Student: How can a small protein grip a surface that mixes oily side chains, charged groups and strand backbone in need of hydrogen bonds? That is the problem posed by bovine DNA-directed RNA polymerase III subunit RPC8.

The target sequence is: MFVLVEMVDTVRIPPWQFERKLNDSIDEELNKKLANKVMYNVGLCICLFDITKLEDAYVFPGDGASHTKVHFRYVVFHPFLDEILIGKIKGCSPEGVHVSLGFFDDILIPPESLQQPAKFDEAEQVWVWEYETEEGAHDLYMDIGEEVRFRVVDESFVDTSPTGPSSAEAASSSEELPKKEAPYTLMGSISEPGLGLLSWWTSS

The starting 65-residue minibinder is: GIKARIYGEDLSDEEELKVKLEMYELLMKFFEMYKKAGDKKEAEFKERMLEVLQVEIEEVKRRLQ

Structure prediction before any mutation:
């Protein structure tokens, strides 16, 4: 789920920070730039792990700030394919079951990846697993707040660059659609035994 | 812009455990910082990350047995 990403960037340290230890200033500037942001084809940036190399600092005339090329490792949320995760059901729509990890909310389990047979209850806006036993049929509701174990089966990054095809979609979702296209999304599956709501498999 | 490359796809289980334990310690520091500052939302995010990471750490420990 969490991985290290090697990065290289030039960090600007303003003159009023020169009293501080250089590593502390770099740490703060890198986290301000990267933390809680999605980097295209990389993942959701969390925090600085360590600095692996500091190149020589330069102070540009007129700017007065220090500029340092920094090699570092950053903690990134980027699950691998087939990884098993536990999240909470955020809601349901005709597109499937929406799941949250708390810090990451853009997870969809599509209808074909639910336990079968499944139906969408239009009135209640909830997916239902129609489970049959020898004792009769049971409807197992996928309610908001229930914990769900799922397998990551796909991921998608949206390029928000103005020149790419996805930039038109992002701009459209910010102005003309009530829902904004997320820069990073995951697709999950619960169709295998042992997956789905944690309550389905406990105490049996 | 920033140049980025995913690191350590080939880590041994022992190396992975060391990295995840260091990540846990870092996230714990952020959790305590946000908790002390009264930033409930960020503290909750870090707490959730710590919970997930603890499960990953236990899984790596199990593979090392």
């Amino acid at each position: 789920m969490f991985v290290l990403v090697e990065m290289v960037d030039t960090v600007r340290i303003p003159p009023w920070q020169f009293e501080r230890k250089l590593n502390d200033s770099i740490d703060e500037e890198l986290n301000k730039k990267l933390a809680n942001k999605v980097m295209y084809n990389v993942g959701l940036c969390i925090c600085l792990f360590d600095i692996t190399k500091l190149e020589d600092a330069y102070v540009f005339p007129g700017d007065g700030a220090s500029h340092t090329k920094v090699h570092f490792r950053y903690v990134v949320f980027h699950p691998f394919l087939d990884e098993i995760l536990i999240g909470k059901i955020k809601g349901c729509s005709p597109e499937g079951v929406h799941v949250s990890l708390g810090f990451f909310d853009d997870i969809l389990i599509p209808p074909e990846s639910l336990q079968q047979p499944a139906k969408f209850d239009e009135a209640e806006q909830v997916w239902v697993w129609e489970y049959e036993t020898e004792e009769g049929a049971h409807d197992l509701y996928m309610d908001i707040g229930e914990e769900v174990r799922f397998r990551v089966v796909d991921e998608s990054f949206v390029d928000t660059s103005p020149t790419g095809p996805s930039s038109a979609e992002a701009a459209s979702s910010s102005e003309e659609l009530p829902k904004k296209e997320a820069p990073y999304t995951l697709m999950g599956s619960i169709s295998e035994p042992g997956l789905g709501l944690l309550s389905w498999w406990t105490s049996s | 812009g920033i140049k980025a490359r995913i690191y350590g796809e080939d880590l041994s289980d022992e190396e992975e455990l060391k990295v995840k334990l260091e990540m846990y310690e870092l996230l714990m520091k952020f959790f305590e910082m946000y908790k002390k500052a009264g930033d409930k939302k960020e503290a909750e995010f870090k707490e959730r990350m710590l919970e997930v990471l603890q499960v990953e750490i236990e899984e790596v420990k199990r593979r090392l047995q």

Tutor: It has to cover the nonpolar patches while leaving polar groups a partner or access to water. All structures and binding effects here are computed, with no experimental measurement behind them. Each candidate is compared with the parent sequence, the best design up to that point.

Student: Does the binder's M49I variant gain or lose affinity for the target?

Tutor: It loses predicted affinity, so Met49 stays. Both side chains reach from the binder's second helix to target Phe2, Ile46 and Phe103, and the contacts offer no clear explanation for the loss.

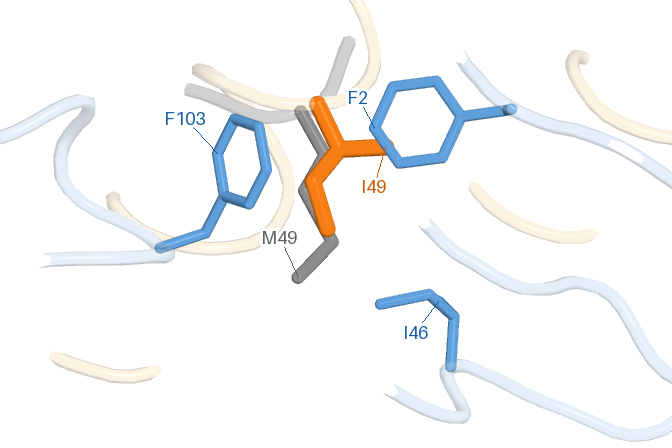
M49I beside target Phe2, Ile46 and Phe103, with the old side chain gray, the new one orange and target residues blue. Dashes in these pictures mark polar contacts in a single prediction; some don't hold up in repeat predictions, and the text doesn't count them.

Student: Is binding lower or higher after L26V?

Tutor: Neither; predicted binding is essentially the same, and Leu26 stays. The shorter valine still reaches target Phe49 from the first helix, which may be why it is tolerated.

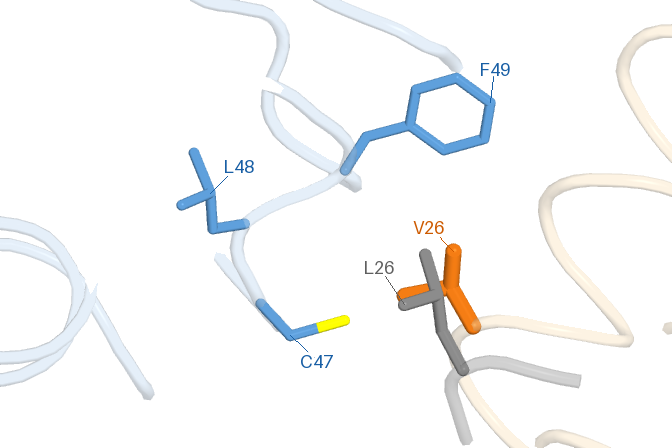
L26V with target Cys47, Leu48 and Phe49.

Student: Describe the change in affinity resulting from E56Y.

Tutor: Predicted affinity falls slightly, so the mutation is dropped. Binder Glu56, in the second helix, hydrogen-bonds to the backbone of target Met1. Tyrosine still rests against Met1 and removes a negative charge near target Glu83, but losing the hydrogen bond may outweigh that relief.

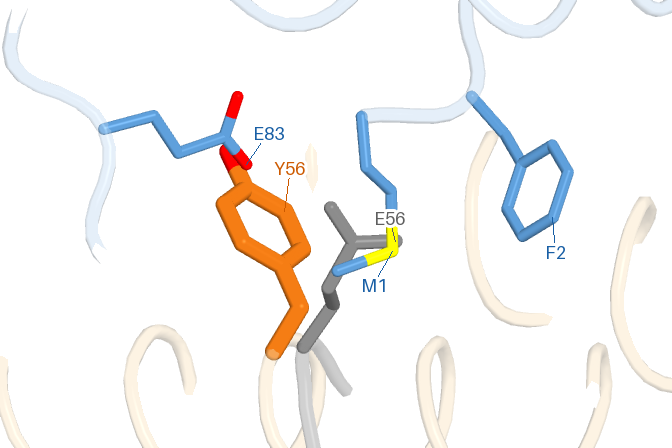
E56Y with target Met1, Phe2 and Glu83.

Student: Does the M23L candidate gain or lose affinity?

Tutor: It loses a great deal of predicted affinity, and Met23 stays. From the first helix, methionine touches target Phe2, Val3, Leu4, Phe49 and Val75, whereas leucine keeps only Phe2 and Val75. A long, flexible chain probably fits this hydrophobic patch in a way that a shorter, branched one cannot.

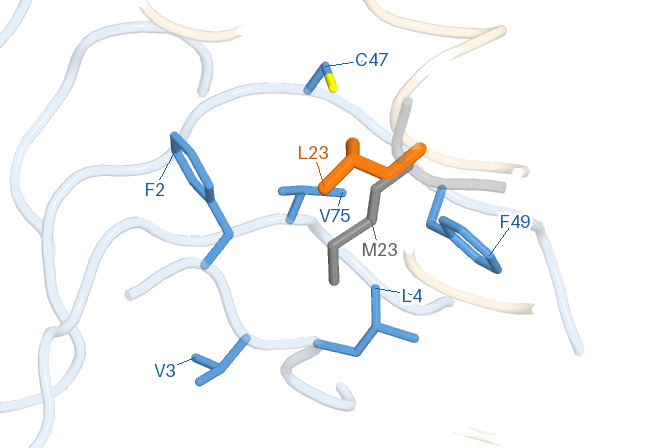
M23L among target Phe2, Val3, Leu4, Phe49 and Val75.

Student: Is binding lower or higher after I6L?

Tutor: It is predicted to be about the same, so Ile6 stays. On the binder's strand, isoleucine only grazes target Leu4, Val5 and His78. Leucine settles against target Val3, with no evident benefit.

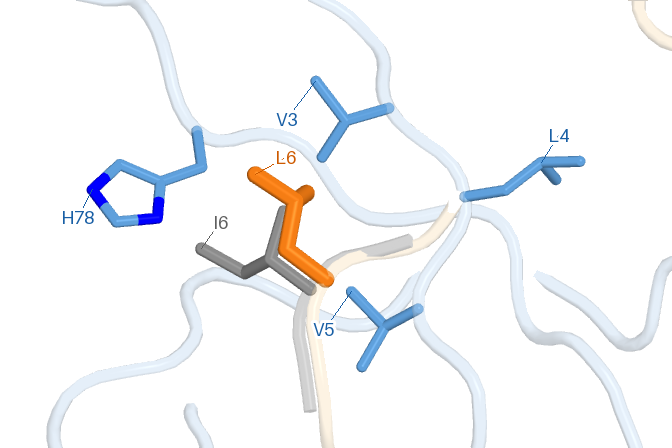
I6L with target Val3, Leu4, Val5 and His78.

Student: What happens to affinity with K20W, R48F and L53R together?

Tutor: Predicted affinity falls sharply, and none is kept. In the parent's helices, Arg48 lies against target Phe103, while Lys20 and Leu53 skim target Phe2. The candidate cannot be placed reliably on the target, so its contacts are unknown, and no single mutation can be blamed.

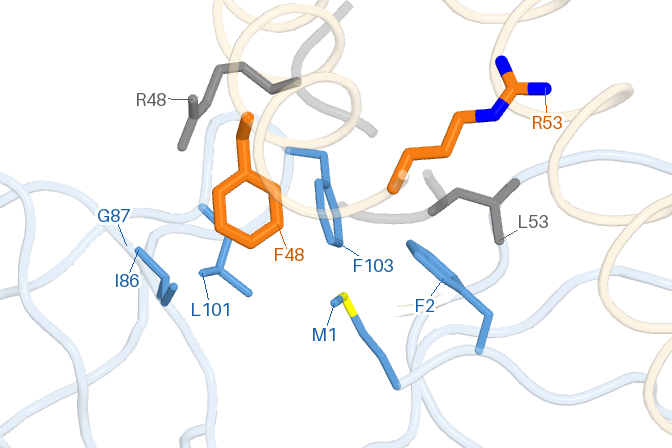
R48F and L53R with target Met1, Phe2, Leu101 and Phe103.

Student: Does combining K3R, M23I and E42T gain or lose affinity?

Tutor: It loses predicted affinity, so the parent sequence stands. Binder Arg3 preserves the backbone hydrogen bond to target Val8, Thr42 gives up a faint contact with target Asn36, and Ile23 no longer reaches target Val3. Replacing Met23 is a plausible cause given M23L, though this candidate does not isolate it.

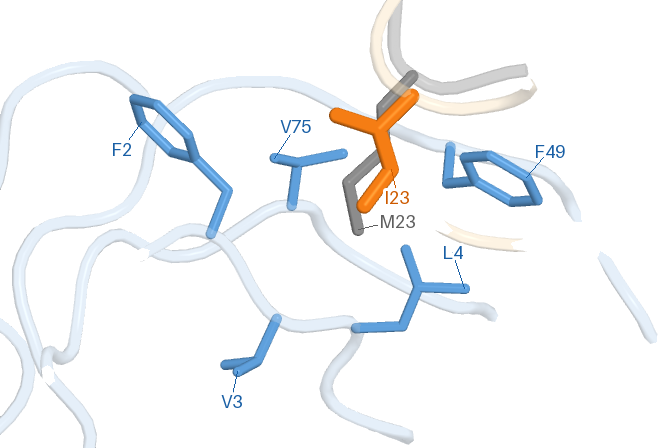
M23I among target Phe2, Val3, Leu4, Phe49 and Val75.

Student: Is binding lower or higher after K3Y?

Tutor: Neither, by prediction, and the mutation is set aside. This strand position bonds to target Val8 through its backbone, which lysine and tyrosine can both do.

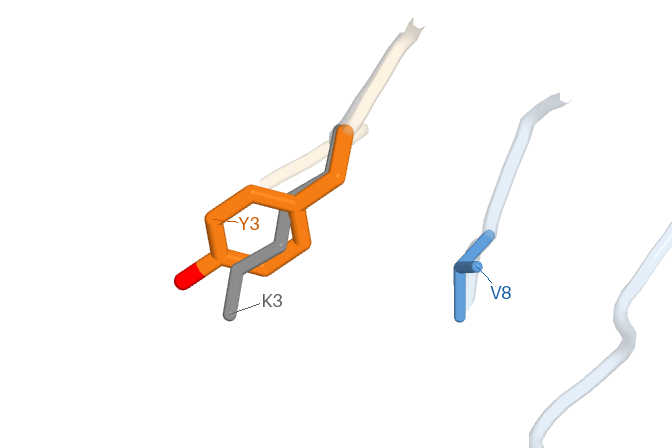
K3Y beside target Val8.

Student: Describe the change in affinity resulting from Y7I.

Tutor: Predicted affinity rises, and this candidate becomes the parent sequence. In the loop after the binder's strand, either residue makes a backbone hydrogen bond to target Leu4 and touches Leu4, Glu6 and Arg73. Neighboring binder Ile6 now presses against target Val3, so the more compact side chain may let the strand sit more snugly.

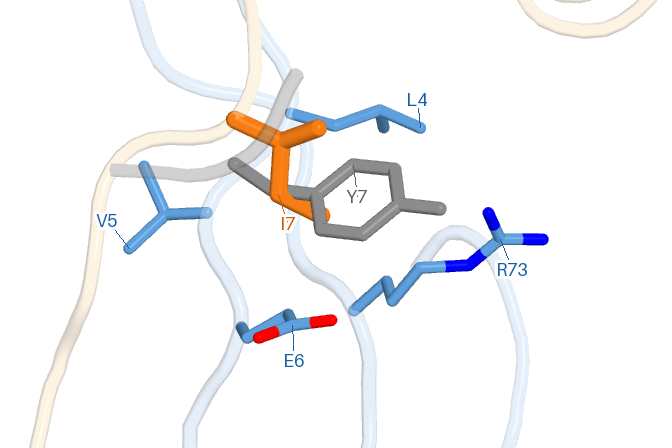
Y7I with target Leu4, Val5, Glu6 and Arg73.

Student: Does the R5V candidate gain or lose affinity?

Tutor: It loses a little predicted affinity, so Arg5 stays. Valine maintains the strand's backbone hydrogen bond to target Glu6 but cannot replace arginine's salt bridge to that residue, which probably accounts for the cost.

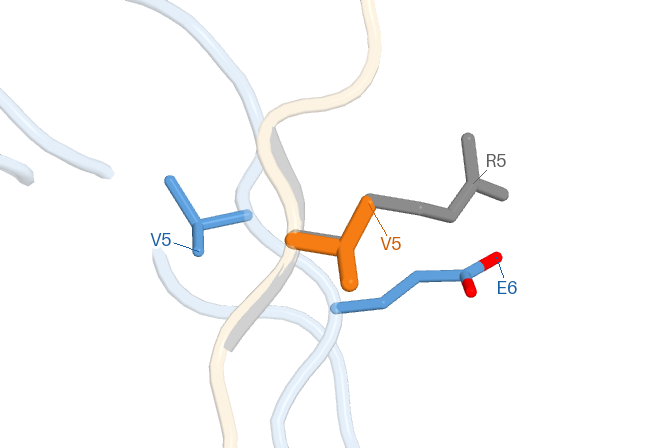
R5V with target Val5 and Glu6.

Student: Is binding lower or higher after K3Y, M49I and V52H together?

Tutor: Predicted binding is slightly higher, and all three enter the parent sequence. In the second helix, His52 keeps valine's contacts with target Met1 and Phe2, adds Leu101 and Phe103, and hydrogen-bonds to the Leu101 backbone. Binder Tyr3 now leans on target Val8, while Ile49 keeps methionine's partners. Histidine is a tempting explanation, but it is never tried alone, and the single-mutation results for the other two come from a different parent.

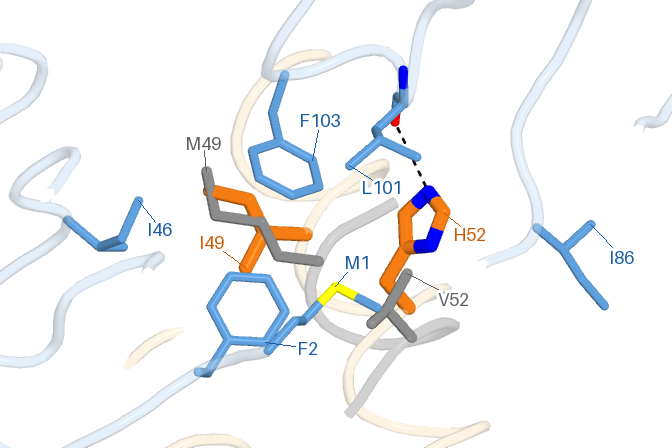
V52H and M49I with target Met1, Phe2, Ile46, Leu101 and Phe103.

Student: How does affinity change with L11W?

Tutor: Predicted affinity rises slightly, and Trp11 is carried forward. Leucine in this binder loop has no lasting contact with the target. The larger tryptophan ring reaches target Leu4, probably covering more nonpolar surface.

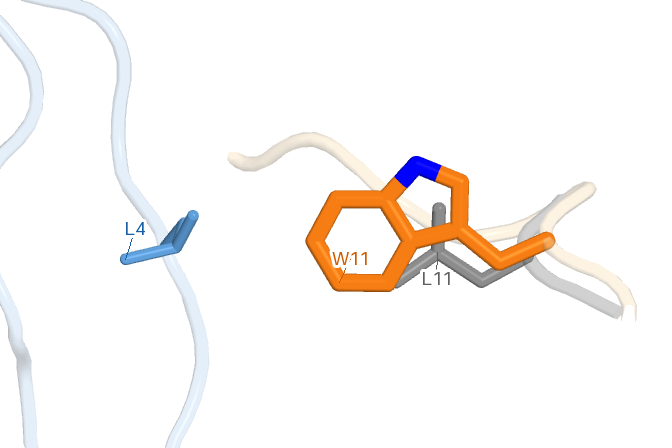
L11W beside target Leu4.

Student: Does the F45I candidate gain or lose affinity?

Tutor: Neither; predicted affinity is essentially unchanged, and Phe45 stays. Its ring extends from the second helix to target Asn36 and Phe103, whereas isoleucine only brushes Phe103. Those ring contacts appear dispensable here.

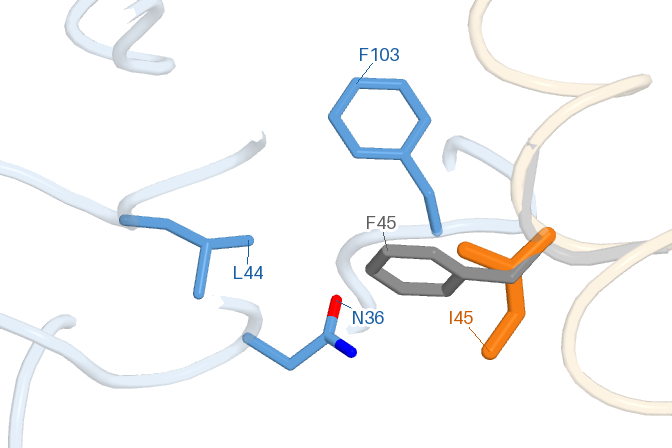
F45I with target Asn36, Leu44 and Phe103.

Student: Is binding lower or higher after I7L?

Tutor: Modelled binding is much the same, so Ile7 remains. Leucine keeps the backbone bond to target Leu4 and the contacts with Leu4, Glu6 and Arg73, suggesting that either aliphatic shape suits this loop position.

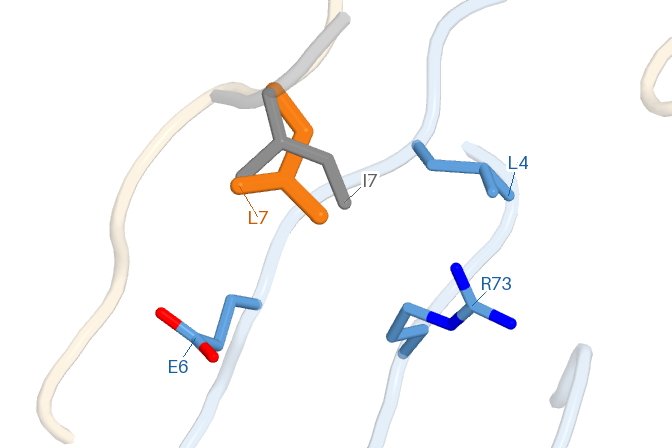
I7L with target Leu4, Glu6 and Arg73.

Student: Describe the change in affinity resulting from A4I.

Tutor: Predicted affinity holds steady, and Ala4 stays. Alanine makes only glancing contacts, while isoleucine touches target Glu6 and Val8 and forms a backbone bond with Glu6. The backbone bond to target Val8 passes from binder Tyr3 to Ile2, so the strand seems to shift register, trading one set of contacts for another.

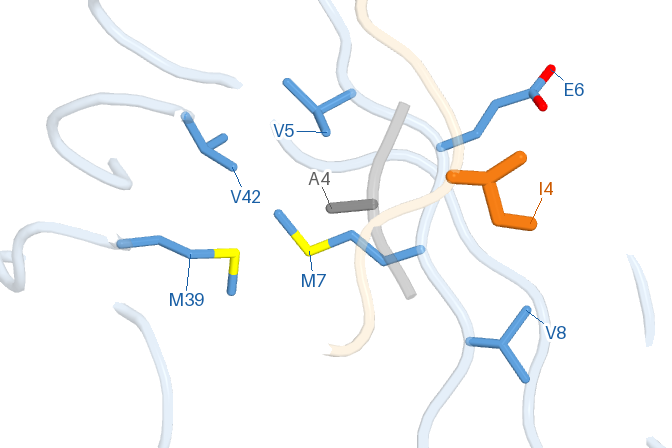
A4I with target Val5, Glu6, Met7 and Val8.

Student: Does the L26M candidate gain or lose affinity?

Tutor: Neither, according to the prediction, so Leu26 stays. Leucine rests on target Phe49, while methionine only skims Leu48 and Phe49. As with valine, this first-helix position seems forgiving.

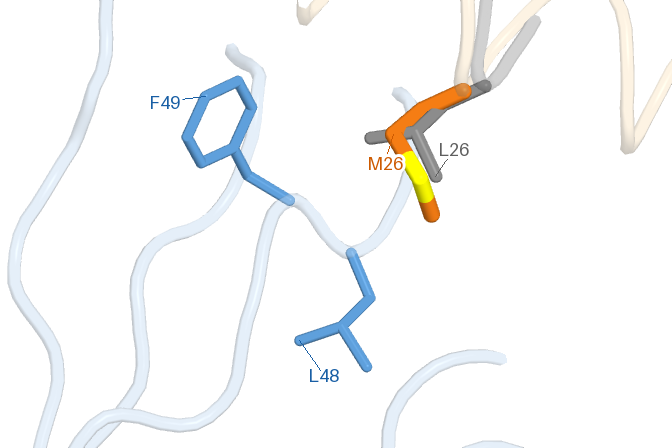
L26M with target Leu48 and Phe49.

Student: Is binding lower or higher after I2V?

Tutor: Computed binding is essentially the same, and Ile2 stays. In the binder's opening loop, isoleucine touches target Met7, Asp9 and Met39, whereas valine merely grazes Val8. New contacts from binder Tyr3 to target Glu6 and Met7 may compensate.

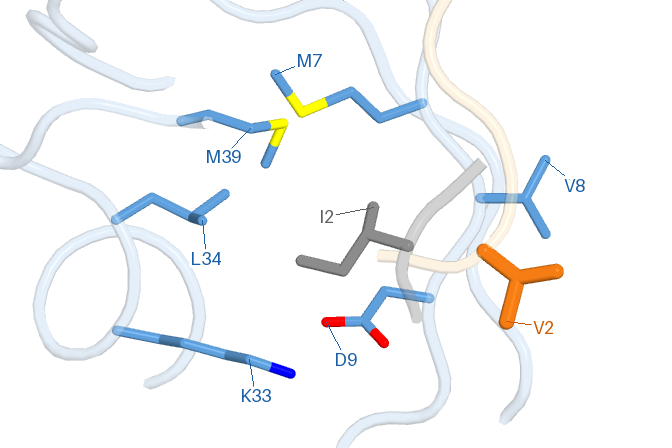
I2V with target Met7, Val8, Asp9 and Met39.

Student: Which design is best overall?

Tutor: The one carrying K3Y, Y7I, L11W, M49I and V52H. Its predicted binding is far better than the starting design's, and its interface is modelled with confidence.

Its sequence is: GIYARIIGEDWSDEEELKVKLEMYELLMKFFEMYKKAGDKKEAEFKERILEHLQVEIEEVKRRLQ

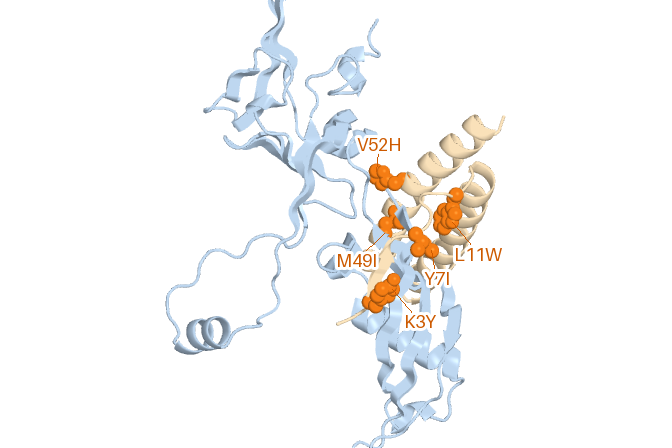
The final complex, with the target pale blue, the binder pale orange and side chains that differ from the start as orange spheres.

Student: So what does this target want from a binder?

Tutor: The predictions favor a paired strand beside a closely fitted hydrophobic patch. Binder positions 3, 5 and 7 make backbone hydrogen bonds to target Val8, Glu6 and Leu4. Position 5 benefits from arginine's positive charge, position 7 does better with isoleucine or leucine than with tyrosine, and tryptophan at 11 helps a little.

On the helices, the predictions favor flexible methionine at 23, spanning target Phe2, Val3, Leu4, Phe49 and Val75. Binder position 49 supplies nonpolar contact, though isoleucine there is favored only in the combination with Tyr3 and His52. Binder His52 and Glu56 both combine packing with hydrogen bonds to the target backbone. Positions 2, 4, 6, 26 and 45 tolerate the nonpolar swaps tried, without gain.

The main changes to avoid are a branched replacement for Met23 and the combination of K20W, R48F and L53R. Giving up Arg5 or Glu56 carries a smaller predicted cost.